Interviewer: A tryptophan stands out on one helix of the site we are discussing, in a DUF4357 domain-containing protein from Alphaproteobacteria. Facing it is an 83-residue helical minibinder.

The target is: MSVEYVLERQLAVAHGYPSTGGSRPKFVVKAGSTAMKDGSPNVKRKTWLTDELVRKGILAPDPRNPSLWVFQQDHEFSSASAAGDVINDGNLSAPQYWKNTTTGKSLKEDLASNP

The starting binder is: SARRTYEEKDRRYIQLERRLQAAVNAGAGREEYEAIYRQLREAYAVVKGLLGVRDPELRRKVERLADDMLAAFRFLKKKMREQ

In silico complex, binder last:
């Protein structure tokens, strides 16, 4: 029984879940999730990470929307924040923005109540 | 102070992140990734020591910086193995 979270930022919509325990779990983003191309030039970005995922074919262009990448397979990030940075293409305080699809609570709230 | 130390290490991380991006763009070899990795580990050791700060606002910033550094570590280890 795994809890699923959704992140909606700009045009991107992604689904994922924590894949390890603890207060800073690793985080899987599910295939079919989208991520922004070309975030704001004035925000901290992990472009080096996005470029690697594209090089490996984990991210590919969305044929329906030229502004988006699509996850071609599930991918485990080091944290929900690293995932959020890629999805938003910019710095994002991701635990508070990943929302539990059943309860609507944030990942941050869920981790605080059940560490 | 803990805030001053955080600010110093955040600036250092930004420099290392820019160097990491440049290395990726240039198709750098293992030696460049190793150099970035060693400097990142030095900065991280200090940041890890700040995770216990009591100010909640500062603690969130420290935790975020530590998380950014860990993502970079994982990437760098992988790039070094690929060389």
């Amino acid at each position: 029984m795994s809890v699923e979270y959704v992140l909606e930022r700009q045009l991107a919509v992604a689904h994922g879940y924590p894949s390890t325990g603890g207060s800073r779990p690793k985080f899987v983003v599910k295939a079919g999730s989208t991520a922004m191309k070309d975030g704001s030039p004035n925000v901290k970005r992990k472009t080096w990470l996005t470029d690697e995922l594209v090089r490996k074919g984990i991210l590919a262009p969305d044929p329906r929307n030229p502004s988006l990448w699509v996850f071609q397979q599930d991918h485990e990030f080091s944290s929900a924040s690293a995932a959020g940075d890629v999805i938003n293409d910019g710095n994002l305080s991701a635990p508070q923005y990943w929302k539990n699809t059943t309860t609507g609570k944030s990942l941050k709230e869920d981790l605080a109540s059940n560490p | 102070s803990a805030r001053r130390t955080y600010e110093e290490k955040d600036r250092r991380y930004i420099q290392l992140e820019r160097r990491l991006q440049a290395a990726v763009n240039a198709g750098a070899g293992r030696e460049e990734y190793e150099a970035i990795y060693r400097q990142l580990r030095e900065a991280y050791a200090v940041v890890k020591g700040l995770l216990g700060v009591r100010d909640p606002e500062l603690r969130r910033k420290v935790e975020r910086l530590a998380d950014d550094m860990l993502a970079a570590f994982r990437f760098l280890k992988k790039k070094m193995r690929e060389q």

How is a mutation judged?

Designer: Structures and effects on binding are all computed, not measured, with each verdict resting on how a model rates the predicted interface. Every step mutates the incumbent, the best binder so far, and is compared with it.

Interviewer: What happens with D to R at position 68, on the binder's third helix?

Designer: D68 forms a salt bridge with target K46 and lies near target D85. The mutation is predicted to weaken binding greatly. No reliable pose emerges, but arginine plausibly turns attraction to K46 into repulsion.

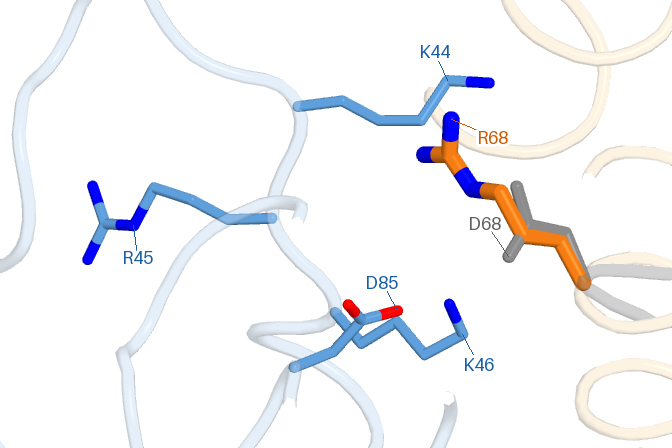
D to R at position 68, overlaid on the incumbent's pose, with the old side chain gray, the new one orange and target K44, R45, K46 and D85 blue. Each close-up shows one of several predicted models, with close polar atoms joined by dashes; the text counts only contacts that most of the models share.

Interviewer: And D to E at position 68?

Designer: This lengthens the acid paired with target K46, and it is far inferior by the score. The binder's placement becomes uncertain. Charge alone evidently isn't enough, so reach may matter.

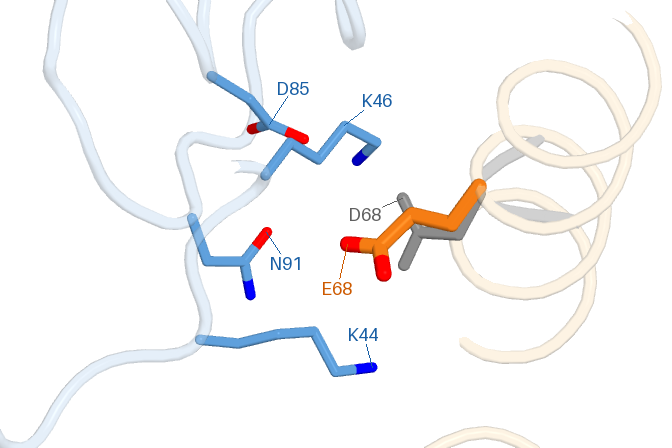
D to E at position 68, overlaid on the incumbent's pose, with target K44, K46, D85 and N91.

Interviewer: What about Q to E at position 21, on the first helix?

Designer: Q21 rests against target T47 and the tryptophan, W48, and hydrogen-bonds to the W48 backbone. Glutamate is predicted to impair binding. There is no trustworthy pose to explain it, though a negative charge near target D51 may be unwelcome.

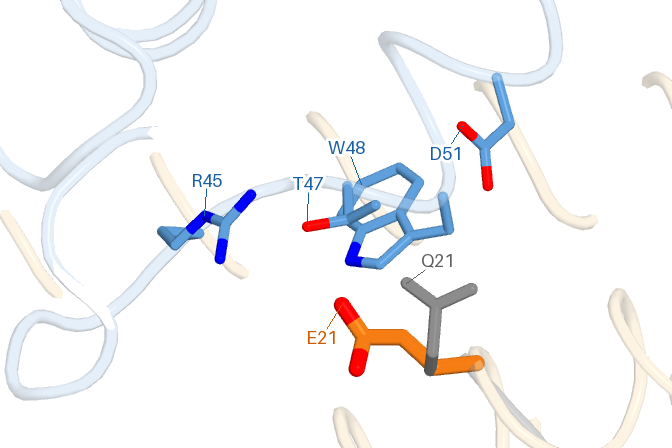
Q to E at position 21, overlaid on the incumbent's pose, with target T47, W48 and D51.

Interviewer: How does E to H at position 82 fare?

Designer: E82, at the end of the third helix, pairs with target K56 but also sits near the acidic target E52. The variant is level with the incumbent by the score. Histidine makes no lasting contact, so losing an attraction and a repulsion together may cancel out.

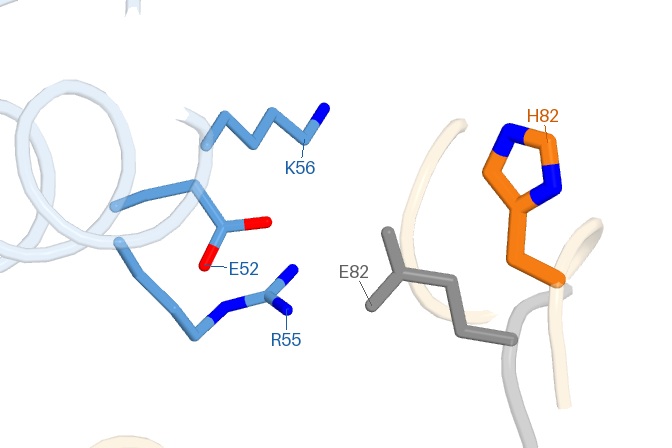
E to H at position 82, with target E52, R55 and K56.

Interviewer: And E to W at position 17?

Designer: From the first helix, E17 lies against target W48 and hydrogen-bonds to it. The mutation is predicted to impair binding severely, and the model cannot place the binder with confidence. Tryptophan cannot accept that hydrogen bond as glutamate does, and it may be too bulky.

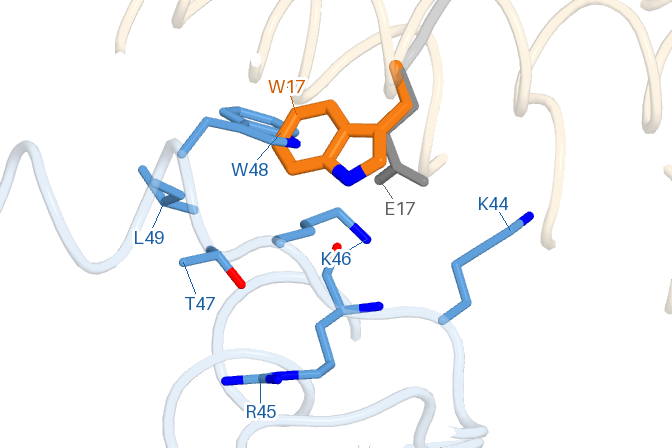
E to W at position 17, overlaid on the incumbent's pose, with target residues K44 through L49.

Interviewer: What does A to D at position 71 do?

Designer: A71, on the third helix, only grazes target K46, W48 and S78. Aspartate is predicted to strengthen binding greatly, and this variant replaces the start as the incumbent. D71 forms a salt bridge with target R24, hydrogen-bonds to target S78 and S79, and rests on target A82. Binder D67 and L70 now engage R24 too. The likely reason is that an arginine and loop serines offer a carboxylate both opposite charge and hydrogen-bond donors, which alanine cannot use.

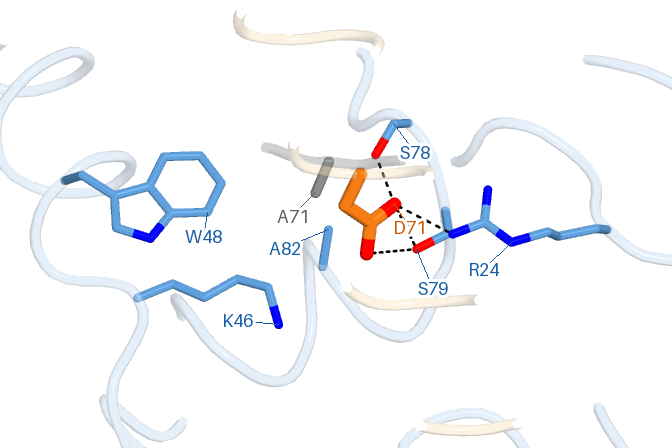
A to D at position 71, with target R24, K46, W48, S78, S79 and A82.

Interviewer: What about N to A at position 25?

Designer: N25, on the first helix, just brushes target D51. Predicted binding is essentially unchanged, so the incumbent stays. Alanine has no persistent contact, although binder D71 gains a salt bridge to target K46. Position 25 seems peripheral.

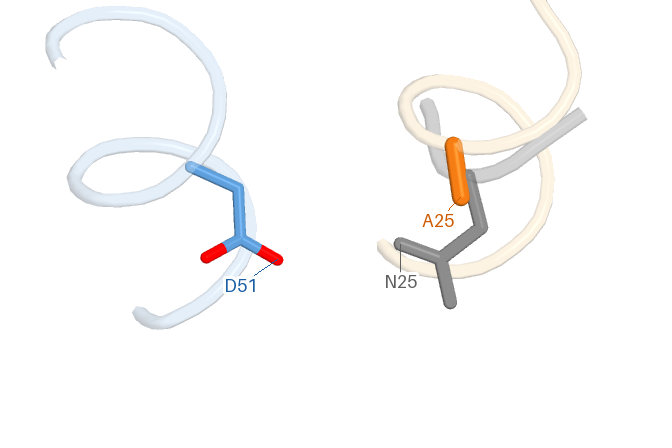
N to A at position 25, with target D51.

Interviewer: And Q to A at position 21?

Designer: In this incumbent, Q21 lies against target T47 and W48 and hydrogen-bonds to T47, D51 and the W48 backbone. By the score, the variant is neither superior nor inferior, and it is not kept. Alanine still touches W48, while binder N25 bonds to target D51 and binder D71 pairs with target K46. The glutamine's hydrogen bonds appear dispensable, perhaps because other contacts compensate.

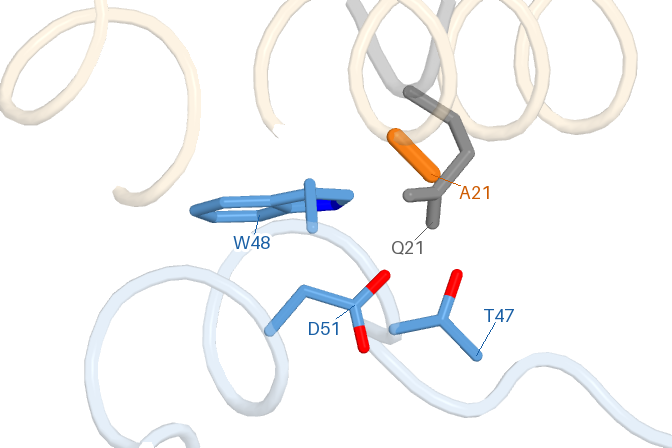
Q to A at position 21, with target T47, W48 and D51.

Interviewer: How about R to D at position 74?

Designer: R74, on the third helix, leans on target K26 and S78, bonds to the S78 backbone, and sits close to target R24. The variant is far superior by the score and becomes the incumbent, carrying D71 with it. D74 simply rests against S78. With no new bond to credit, the gain probably comes from removing a positive charge beside R24 and K26.

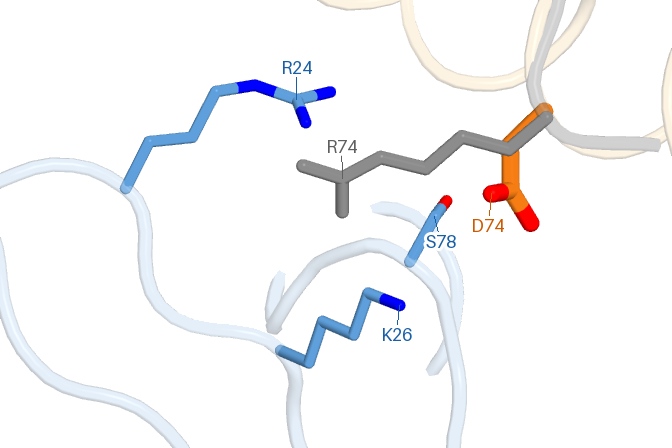
R to D at position 74, with target R24, K26 and S78.

Interviewer: What follows from K to N at position 78?

Designer: K78, a helical turn further along, has only marginal contact with target E76. The mutation is predicted to leave binding about the same and is not carried forward. Asparagine finds no steady partner, suggesting that this position contributes little.

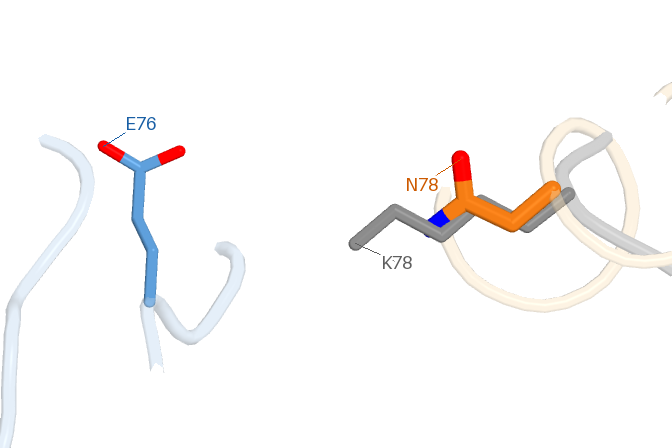
K to N at position 78, with target E76.

Interviewer: And D to H at position 68?

Designer: D68 still pairs with target K46, near target D85. This step is roughly a tie by the score, so aspartate stays. Histidine hydrogen-bonds to target K46 and N91, and both it and binder Y13 touch target K44. A compact polar residue may fit where longer arginine and glutamate do not. However, those variants lack D71 and D74, which may make this incumbent more forgiving.

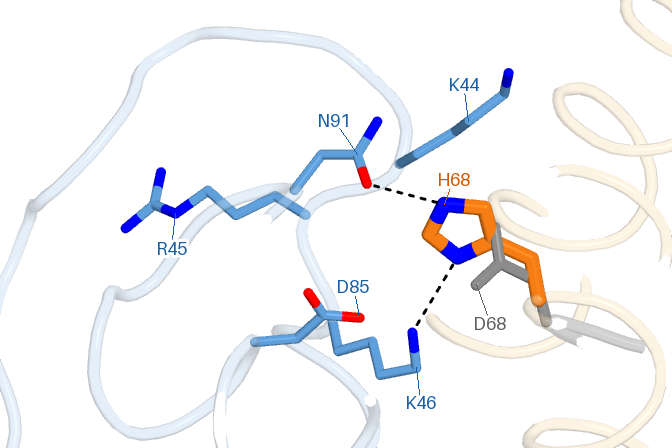
D to H at position 68, with target K44, K46, D85 and N91.

Interviewer: What about F to Y at position 75?

Designer: F75, on the third helix, nestles against target W48, L49 and E52. Tyrosine is predicted to weaken binding sharply. It still touches W48 and E52 and adds a hydrogen bond to E52, but loses L49. Binder A72 and K79 also lose their packing against W48 and E52, respectively. Accommodating the hydroxyl probably shifts the ring out of a snug hydrophobic fit.

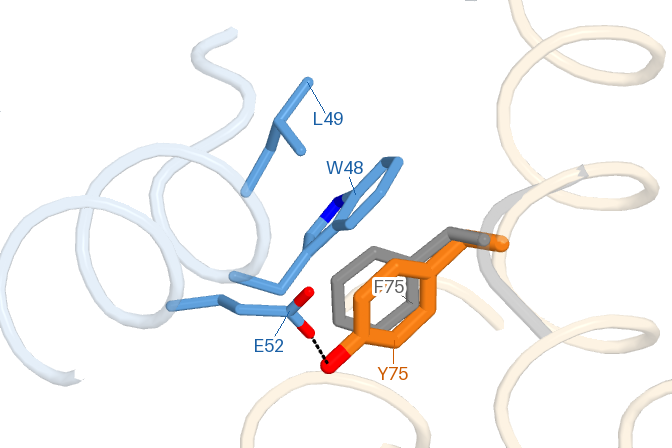
F to Y at position 75, with target W48, L49 and E52.

Interviewer: How does D to S at position 71 compare?

Designer: On the target, D71 now bridges to R24 and K46, bonds to S78 and S79, and lies against K46 and A82. Serine is inferior by the score. It retains only the S78 hydrogen bond, presumably because it lacks the charge and reach for the rest.

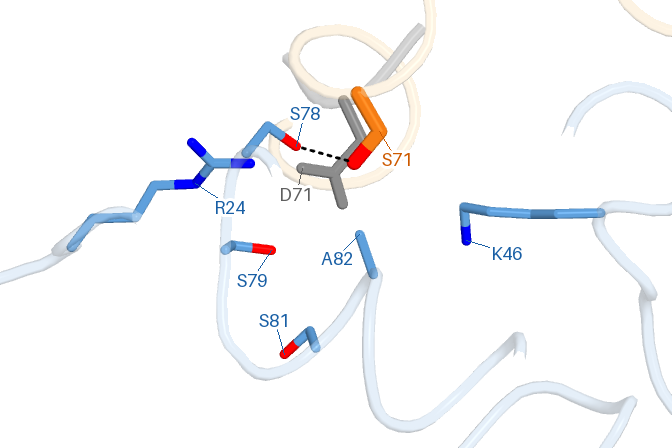
D to S at position 71, with target R24, K46, S78, S79 and A82.

Interviewer: And D to F at position 71?

Designer: This replaces the same aspartate, amid the target's basic residues and serines, with an aromatic ring. It is predicted to impair binding heavily. Phenylalanine presses against target K46, S81 and A82 but makes no salt bridges or hydrogen bonds. Packing apparently cannot replace them in so polar a spot.

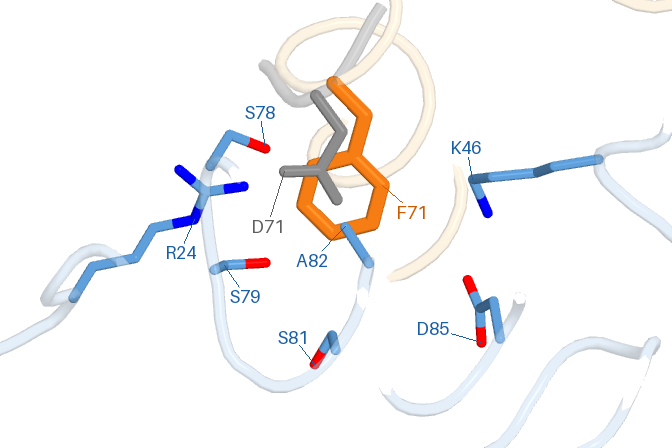
D to F at position 71, with target R24, K46, S78, S79, S81 and A82.

Interviewer: What does A to Y at position 72 do?

Designer: A72, on the third helix, sits against target W48. By the score, tyrosine is far inferior. It also touches W48, while binder R64 gains packing against target N91 and binder K79 loses its packing against target E52. These contacts don't clearly explain the drop, though the large ring may nudge the helix out of place.

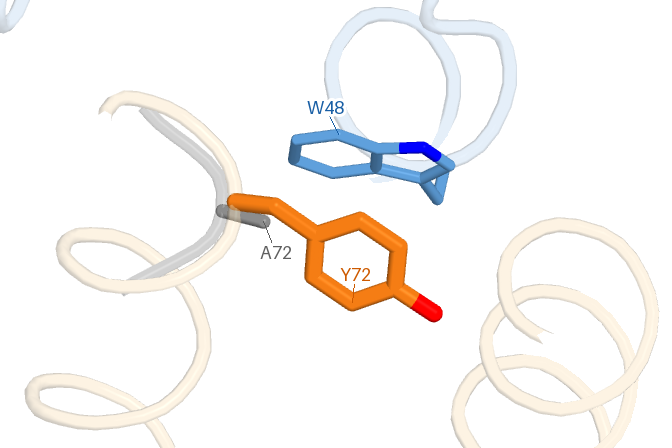
A to Y at position 72, with target W48.

Interviewer: And Q to R at position 21?

Designer: Q21 still hydrogen-bonds to target T47, D51 and the W48 backbone. Predicted binding hardly moves, and the incumbent stays. Arginine lies along those same residues without the hydrogen bonds. Binder D10 and Y13 pick up target R45, while binder E17 loses its bond to W48 and binder F75 loses target L49. The gains and losses may balance.

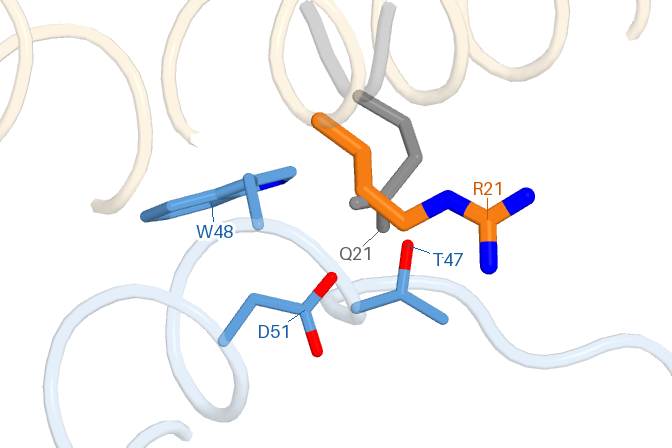
Q to R at position 21, with target T47, W48 and D51.

Interviewer: Which design ranks best overall?

Designer: The one combining A to D at position 71 with R to D at position 74. It is far superior to the start by the score, and its interface is predicted with confidence.

Its sequence is: SARRTYEEKDRRYIQLERRLQAAVNAGAGREEYEAIYRQLREAYAVVKGLLGVRDPELRRKVERLADDMLDAFDFLKKKMREQ

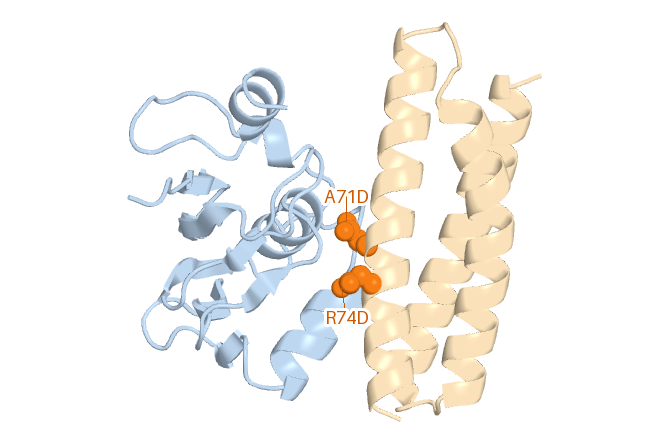
The final complex, with the target pale blue, the binder pale orange and the mutated side chains, D71 and D74, as orange spheres.

Interviewer: So what does this target want from a binder?

Designer: The predictions favor acidic side chains facing the target's R24, K46 and loop serines. Aspartate at binder position 71 is central, outranking alanine, serine and phenylalanine, and position 74 prefers aspartate to arginine. Position 68 takes aspartate or, in the improved design, histidine. Nearby, binder D67 pairs with target R24 and binder R64 with target D85, though no step tests them.

Around target W48, they favor a close fit from the binder: phenylalanine at 75, a small alanine at 72 and a hydrogen-bonding glutamate at 17, with L20 alongside. Position 21 tolerates alanine or arginine, and 25, 78 and 82 are indifferent to the mutations tried.

They argue against tyrosine at 72 or 75 and, at least in the starting design, against tryptophan at 17, glutamate at 21, and long charged side chains at 68.